# Mutating an antibody Fv against an Aquimarina DUF4248 protein

The target is a DUF4248 domain-containing protein from Aquimarina, possibly just one domain of it: MSGTIGKTNKRYKAVSKTVLHQAYQCSPYTFRQWIKKINRKLGSYSGGLYTPKQVKIIIDHLGEPPLLEDVIYQSKY

The starting Fv, numbered sequentially along each chain, is: VH: QVQLVQSGAEVKKPGSSVKVSCKASGDISSNFTISWVRQAPGQGLEWMGGIIPLYDVTNYAPKFQDTVTITADKSTNTVYMEMRSLRSEDTAVYYCASTDHSTYLDFAFDPWGQGTLVTVSS VL: QSALTQPASVSGSPGQSITISCTGTSSNIGGFDLVSWYQQHPGKAPKLMIFDVSKRPSGVSNRFSGSKSGNTASLTISGLQVEDEADYYCSSFEPKIRRWVFGGGTKLTVL

This is the structural model for those sequences.
Amino acid sequence: MSGTIGKTNKRYKAVSKTVLHQAYQCSPYTFRQWIKKINRKLGSYSGGLYTPKQVKIIIDHLGEPPLLEDVIYQSKY
Amino acid sequence: QVQLVQSGAEVKKPGSSVKVSCKASGDISSNFTISWVRQAPGQGLEWMGGIIPLYDVTNYAPKFQDTVTITADKSTNTVYMEMRSLRSEDTAVYYCASTDHSTYLDFAFDPWGQGTLVTVSS
Amino acid sequence: QSALTQPASVSGSPGQSITISCTGTSSNIGGFDLVSWYQQHPGKAPKLMIFDVSKRPSGVSNRFSGSKSGNTASLTISGLQVEDEADYYCSSFEPKIRRWVFGGGTKLTVL
């Protein structure tokens, strides 16, 4: 508890593939190659969005994107 | 299509600083990473760090985290690498290299700058 | 202390084929198809020869090919020519930490 708010509790957005690869600063082609090994875990991409659960699976695999603010909810303030 | 032109050779004393520039012919406020890679005489390539100029997002190899600062000036399409507390072991050719994240070449270094020799002599 | 392991040197005769290996980990070469190979002649900047494991940029001879198996990538140069004599570096990107790593380099001698 050394002067930081406890562990970060991030709520992931439902976001499109385009939002995700832009947040990672990579091409759509590269992004597809990066997630290939976890496609089974991800399940289907439907409705033009990844769900928050799928976004978490991607981030657990790839690490946090450089533009993290594009894929998380800002809490109030 | 982008070309990278670096500043000229530098001779420095131990303990001083150096700031090397890398000017791009294209707009670096696009989806590019500019990285710095050094090569000591007779040695291999070593990635030091990079910047995404559009967002001012930097990332450094742990070895350089405390001594290197990478900055971008989007108005002049120029990236800078400053290394502090120079030692004789820092004598090397310093390259800048780009990655265009709008293409499928987006995690390869193409092009490279011509390199800048920094000599640190005591 | 390179993150990727390459042999220090290889040699071949004109017209032969040679292969240069590059061994990493599951965090880079094994887990992702983000391997590049660079050729460097003395006094010159590196030149991209192979990207995405096996793809050639425009203007690179089809004598250069790349592959990987497990954690090991390979650069193969067929029909060796004297001008192929250079240093060769592999590189990989590690997405989770957003860092590039290089091999220690391989000196190719054409005898």

Nothing here was measured in a lab; every structure and every effect comes from computational prediction.

## VH Asp106→Thr / VL Lys96→His

If VH Asp106→Thr / VL Lys96→His were made, would predicted binding suffer? Yes, it would, and the starting design remains the current lead.

VH Asp106, in CDR-H3, hydrogen-bonds to the backbone of target Ser27 and the hydroxyls of Ser27 and Thr30. VL Lys96, in CDR-L3, bonds to the target's Asp60 backbone and lies against Leu62. The mutant has no reliable modelled pose, so its contacts are unknown. Threonine lacks the carboxylate and histidine lacks lysine's reach, so either could be responsible.

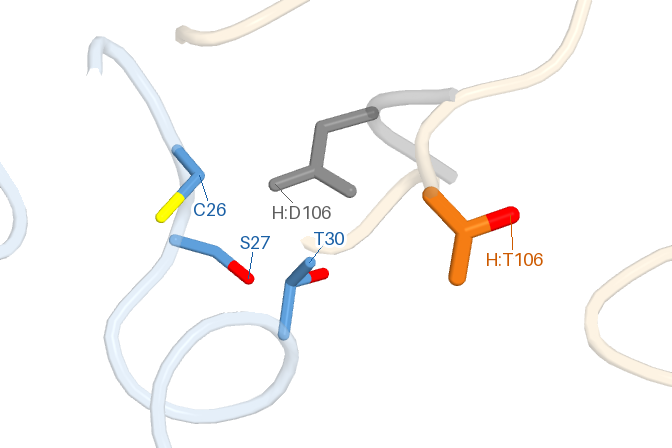
VH Asp106→Thr, laid onto the earlier design's pose near target Cys26, Ser27 and Thr30, with the old side chain gray, the new one orange and target residues blue. Dashes in these pictures mark polar contacts in a single prediction; only those that persist from model to model count as bonds in the text.

## VL Gly31→Asp / VL Leu34→Gln

Can VL Gly31→Asp / VL Leu34→Gln be regarded as beneficial for engaging the target? Yes, the predicted benefit is large, and this mutant becomes the current lead.

Both positions lie in CDR-L1. VL Gly31 only grazes target Lys37, whereas aspartate forms a salt bridge with it. VL Leu34 rests against target Trp34, and glutamine keeps that packing while adding a hydrogen bond. These gains apparently outweigh the loss of backbone hydrogen bonds from VH His101 to target Ser27 and from VL Gly30 to target Lys37. This mutant alone cannot divide the credit.

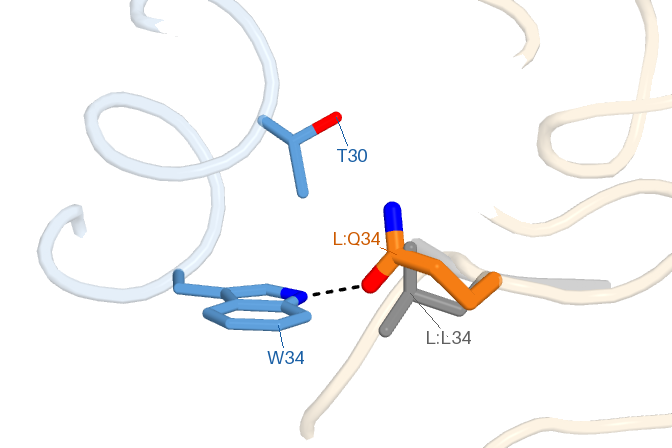
VL Leu34→Gln beside target Thr30 and Trp34.

## VL Phe32→Ser

Is it true or false that VL Phe32→Ser is predicted to weaken binding? True, and by a wide margin, so the current lead keeps its phenylalanine.

This CDR-L1 ring packs against target Trp34, His61 and Leu62, bridging two helices. Serine makes no lasting contact, and new packing of VH Asn31 against target Gln25 does not make up for it. With only one mutation involved, the likely lesson is that this patch needs a bulky hydrophobic partner.

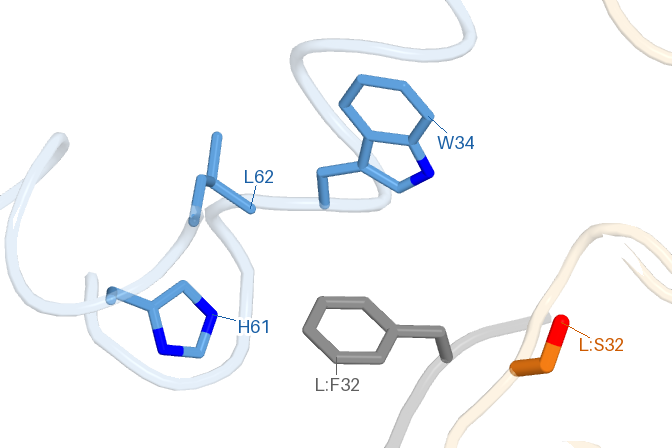
VL Phe32→Ser with target Trp34, His61 and Leu62.

## VH Phe107→Gln / VL Arg98→Met

Say we engineered in VH Phe107→Gln / VL Arg98→Met: gain, loss or no real change in predicted binding? A large loss, and neither mutation is kept.

VH Phe107, in CDR-H3, covers target Cys26, Thr30 and Trp34. Glutamine still reaches the latter two but loses Cys26 and offers less nonpolar surface. VL Arg98, in CDR-L3, hydrogen-bonds to the target's Tyr24 backbone and packs against Pro66. Methionine touches both residues but cannot donate that bond. Either change could explain the decline.

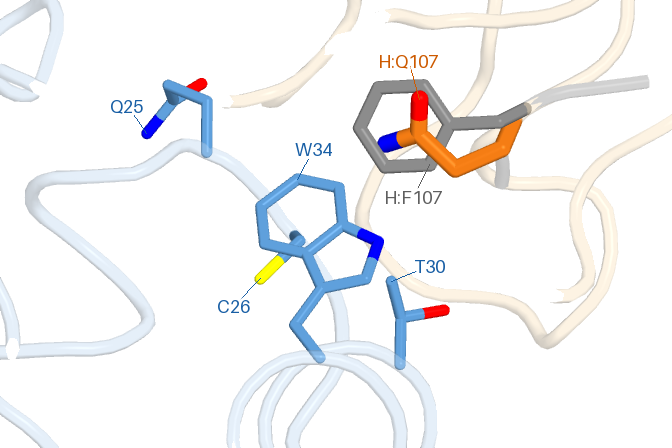
VH Phe107→Gln among target Gln25, Cys26, Thr30 and Trp34.

## VL Asp33→Asn / VL Ile97→Pro

Would modelled binding suffer if VL Asp33→Asn / VL Ile97→Pro were made? No, it would improve, making this mutant the current lead.

VL Asp33 forms a salt bridge with target Lys36, while asparagine merely brushes target Gln33. Neither residue at VL 97 holds a target contact. Nearby, VL Pro95 gains packing against target Leu62, and VL Lys96 against Gly63. Meanwhile VH Tyr55, VH Phe107 and VL Phe32 lose touch with target Gln25, Thr30 and His61, respectively.

The contacts do not readily explain the gain. Proline may hold CDR-L3 in a helpful shape, but neither mutation is tested alone.

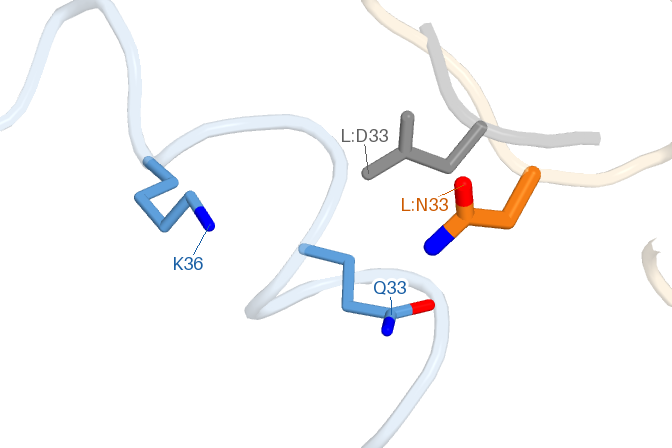
VL Asp33→Asn near target Gln33 and Lys36.

## VL Asn33→Gly / VL Pro95→Gly

Does VL Asn33→Gly / VL Pro95→Gly count as beneficial? No, it is predicted to be inconsequential, and the current lead stands.

VL Asn33 has little contact to lose, and glycine has none that persists. VL Pro95 packs against target Trp34 and Leu62, whereas glycine only skims Leu62, Gly63 and Glu64. VL Gln34 also loses its packing on target Trp34 but gains a hydrogen bond to Thr30. VH Tyr55 returns to target Gln25, and VL Asp31 meets target His61. These adjustments may offset the losses.

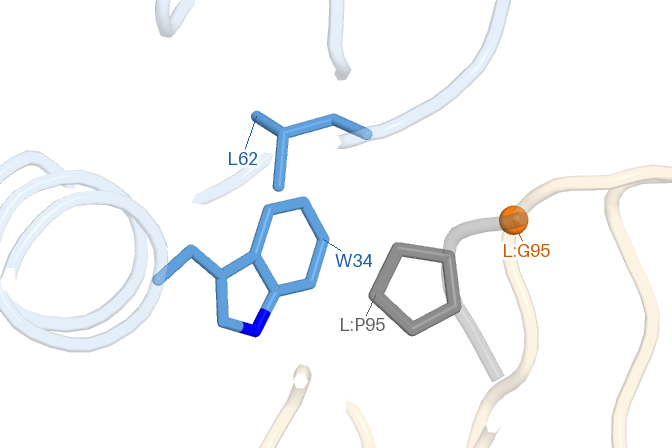
VL Pro95→Gly beside target Trp34 and Leu62.

## VH Asn31→Asp / VL Phe93→Asn

True or false: does VH Asn31→Asp / VL Phe93→Asn make a weaker binder? True, it is predicted to be much weaker and is not carried forward.

In the current lead, VH Asn31 of CDR-H1 hydrogen-bonds to target Gln25, and VL Phe93 of CDR-L3 packs against target Trp34. The mutant cannot be placed on the target with confidence. Aspartate exchanges a hydrogen-bond donor for a negative charge, while asparagine replaces a ring with a small polar group. Their effects cannot be separated here.

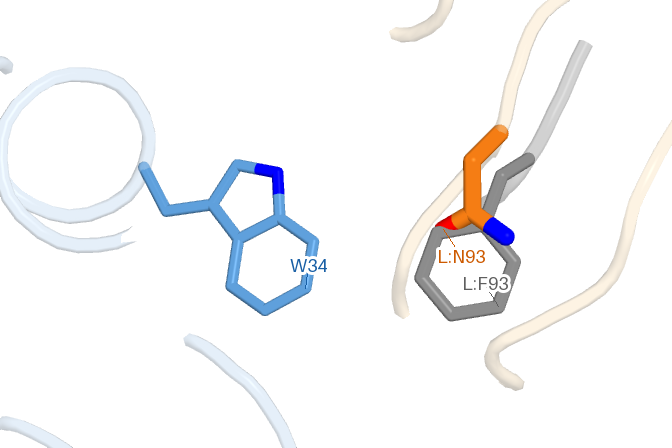
VL Phe93→Asn next to target Trp34.

## VH Ile52→Leu / VL Phe93→Val

Suppose we introduced VH Ile52→Leu / VL Phe93→Val: would predicted binding rise, fall or stay level? It would fall sharply, leaving the current lead in place.

VH Ile52, in CDR-H2, touches target Gln25 and Pro66, but leucine retains only Gln25. VL Val93 makes no steady contact, and VL Pro95 also comes away from target Trp34. New packing of VH Phe107 on target Thr30 and VL Lys96 on target His61 does not compensate. Valine is hydrophobic but probably too short to replace the ring, although the VH mutation may share the blame.

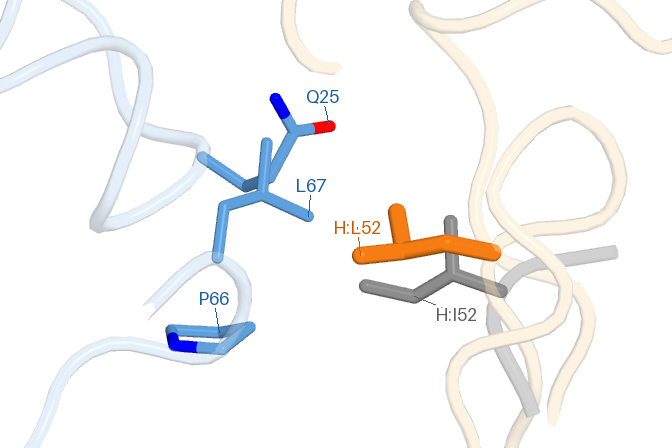
VH Ile52→Leu with target Gln25, Pro66 and Leu67.

## VL Asp31→Gly / VL Pro95→Asn

If VL Asp31→Gly / VL Pro95→Asn were made, would predicted binding suffer? Yes, severely, so both mutations are dropped.

VL Asp31 packs against target Lys37 and pairs with its charge, and VL Pro95 lies against target Trp34 and Leu62. No dependable pose emerges for the mutant. Glycine cannot make the salt bridge, yet the starting design holds a pose with VL Gly31. Proline is not indispensable either, given the earlier glycine at VL 95. Asparagine may fit poorly beside these nonpolar residues, or the two changes may compound each other.

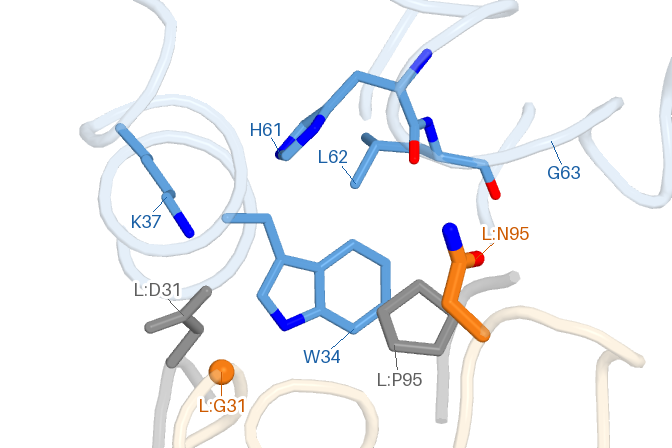
VL Pro95→Asn / VL Asp31→Gly, laid onto the earlier design's pose near target Trp34, Lys37, His61, Leu62 and Gly63.

## VH Asp106→Glu

Can VH Asp106→Glu be regarded as beneficial? Yes, predicted binding improves, and this mutant becomes the current lead.

After the earlier accepted mutations, VH Asp106 has only glancing contact with target Cys26, Ser27 and Thr30. Glutamate restores the starting design's hydrogen bonds to the Ser27 backbone and the Ser27 and Thr30 hydroxyls, and it packs against Ser27. The charge is unchanged, so the extra methylene probably helps by bringing the carboxylate back within reach.

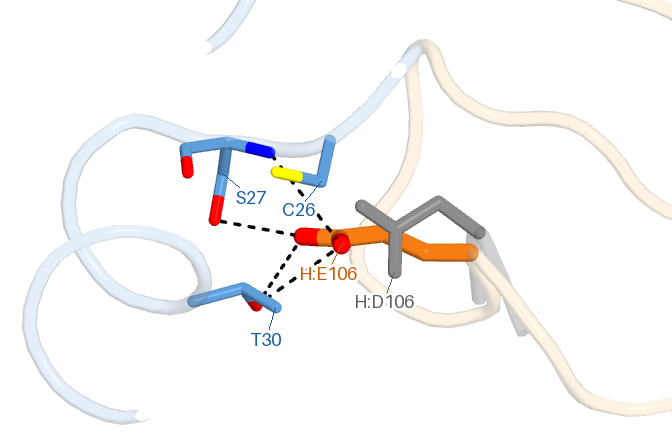
VH Asp106→Glu facing target Cys26, Ser27 and Thr30.

## VL Gln34→Leu

Is it true or false that VL Gln34→Leu weakens predicted binding? True, so glutamine stays in the current lead.

Both side chains pack against target Trp34, but only glutamine hydrogen-bonds to it. Tryptophan, though largely hydrophobic, has a ring NH that an amide oxygen can pair with. This reversion isolates one half of the earlier CDR-L1 pair and suggests that the bond is worth having.

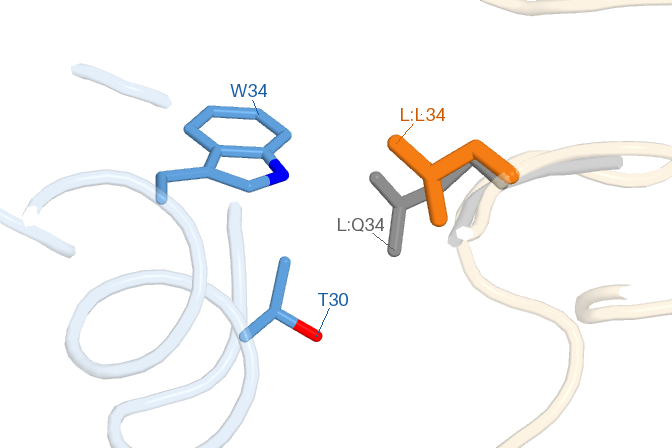
VL Gln34→Leu beside target Thr30 and Trp34.

## VH Asp56→Gly

Say we engineered in VH Asp56→Gly: gain, loss or no real change? No real change is predicted, and the current lead is retained.

Neither residue at this CDR-H2 position keeps contact with the target, which probably explains why the charge is dispensable. Elsewhere, VH His101 moves its hydrogen bond from the backbone of target Gln25 to its side chain, at no evident cost.

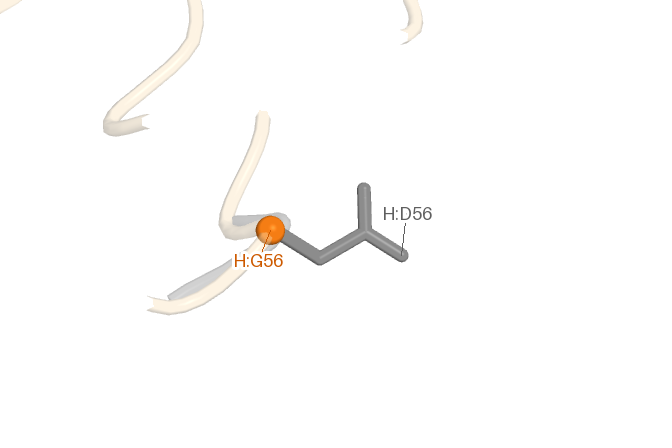
VH Asp56→Gly, with no target residue close enough to be drawn.

## VH Phe32→Leu / VH Leu105→Gln

Would computed binding suffer with VH Phe32→Leu / VH Leu105→Gln? No, it would hold steady, and the mutant is not adopted.

These CDR-H1 and CDR-H3 positions have no persistent target contact before or after mutation. Neighbouring VH Glu106 shifts its packing from target Ser27 to Thr30, apparently an even trade.

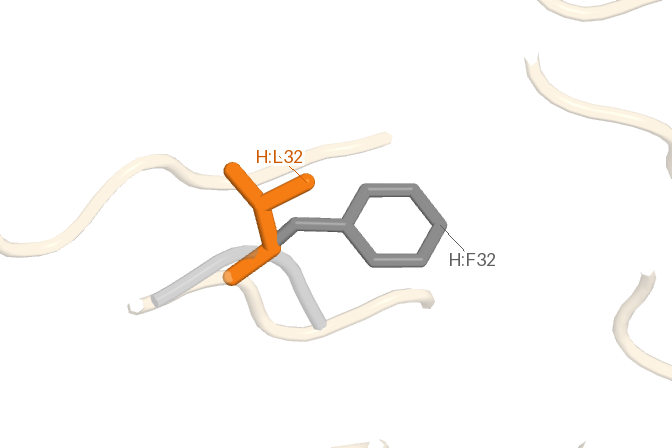
VH Phe32→Leu, with no target residue near enough to show.

## VH Leu54→Ser

Is VH Leu54→Ser beneficial for engaging the target? No, it makes little predicted difference, and the current lead is unchanged.

Neither leucine nor serine at this CDR-H2 position settles against the target, so the lost hydrophobic surface presumably contributes little. VH His101 again switches from the backbone to the side chain of target Gln25.

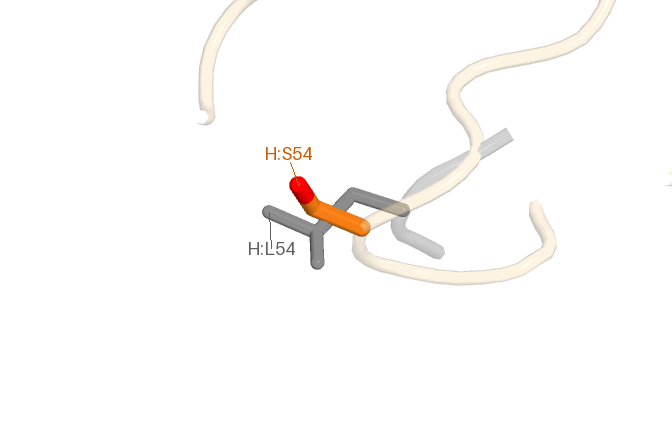
VH Leu54→Ser, too far from the target for any of its residues to be drawn.

## VH Phe32→Leu

True or false: does VH Phe32→Leu alone make a weaker binder? False, predicted binding barely shifts, and the current lead stays.

Neither side chain holds a target contact. VH His101 loses its bond to the target's Gln25 backbone and VH Glu106 its packing on target Ser27, without a clear penalty. The result suggests that the earlier pairing with VH Leu105→Gln hides no large opposing effects.

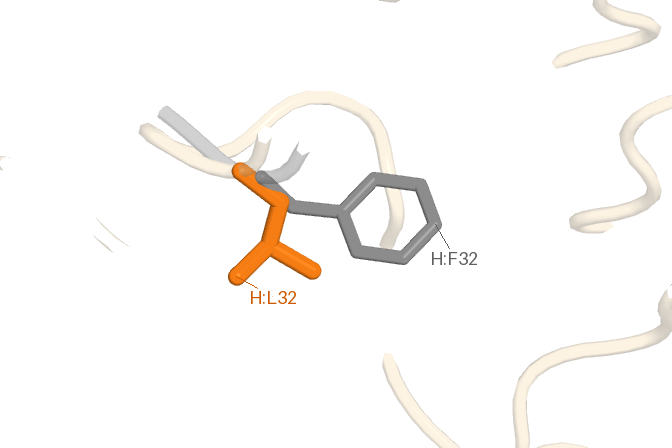
VH Phe32→Leu on its own, with no target residue within drawing range.

## VH Val57→Leu / VL Phe93→Asp

Suppose we built in VH Val57→Leu / VL Phe93→Asp: gain, loss or no real change in modelled binding? A large loss, and the current lead is kept.

VH Val57, in CDR-H2, packs against target Pro66, and VL Phe93 against target Trp34. The mutant yields no trustworthy pose. Leucine might crowd the proline, while aspartate would put a charge where a ring meets the tryptophan. Every mutant lacking VL Phe93 fares much worse, which implicates that ring, though each also carries another mutation.

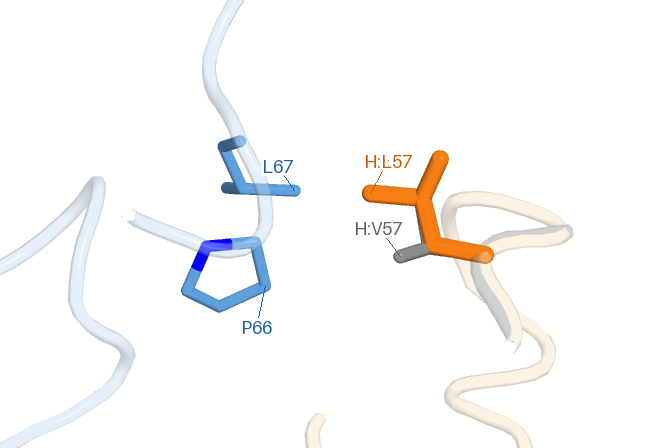
VH Val57→Leu, laid onto the earlier design's pose near target Pro66 and Leu67.

## The resulting design

The best design carries VH Asp106→Glu / VL Gly31→Asp / VL Asp33→Asn / VL Leu34→Gln / VL Ile97→Pro. It has a confidently modelled interface and is predicted to bind far better than the starting Fv.

Its sequence is: VH: QVQLVQSGAEVKKPGSSVKVSCKASGDISSNFTISWVRQAPGQGLEWMGGIIPLYDVTNYAPKFQDTVTITADKSTNTVYMEMRSLRSEDTAVYYCASTDHSTYLEFAFDPWGQGTLVTVSS VL: QSALTQPASVSGSPGQSITISCTGTSSNIGDFNQVSWYQQHPGKAPKLMIFDVSKRPSGVSNRFSGSKSGNTASLTISGLQVEDEADYYCSSFEPKPRRWVFGGGTKLTVL

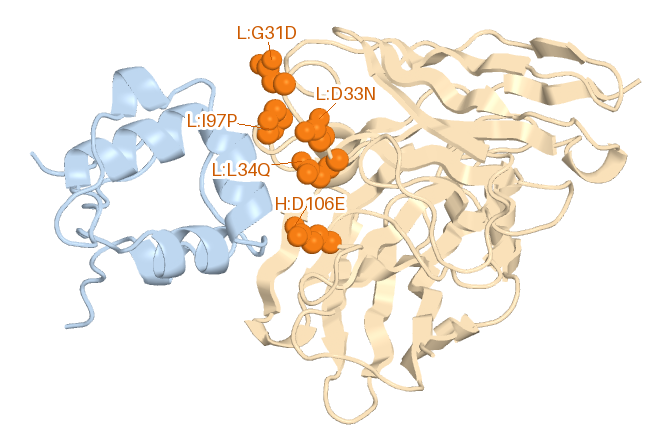
The whole final complex, with the target pale blue, the binder pale orange and side chains that differ from the start as orange spheres.

## What this target wants from a binder

The predictions favor hydrophobic packing around target Trp34 and Leu62. The clearest case is the ring of VL Phe32, with VL Phe93 and VH Phe107 supported by paired mutations. Small or polar replacements at these positions are best avoided.

They also favor polar groups with the right reach. Single mutations support glutamine at VL 34 for target Trp34 and glutamate at VH 106 for target Ser27 and Thr30. Less directly, the results support aspartate at VL 31 opposite target Lys37, and the long donors VL Lys96 and VL Arg98 for the target's Asp60 and Tyr24 backbones. VH Ile52 and VH Val57 are worth preserving as nonpolar partners for target Pro66.

VL Asn33 and VL Pro97 are favored as a pair, despite costing the salt bridge to target Lys36. The changes tried at VH 32, 54, 56 and 105, which have no steady target contact, offer no predicted gain.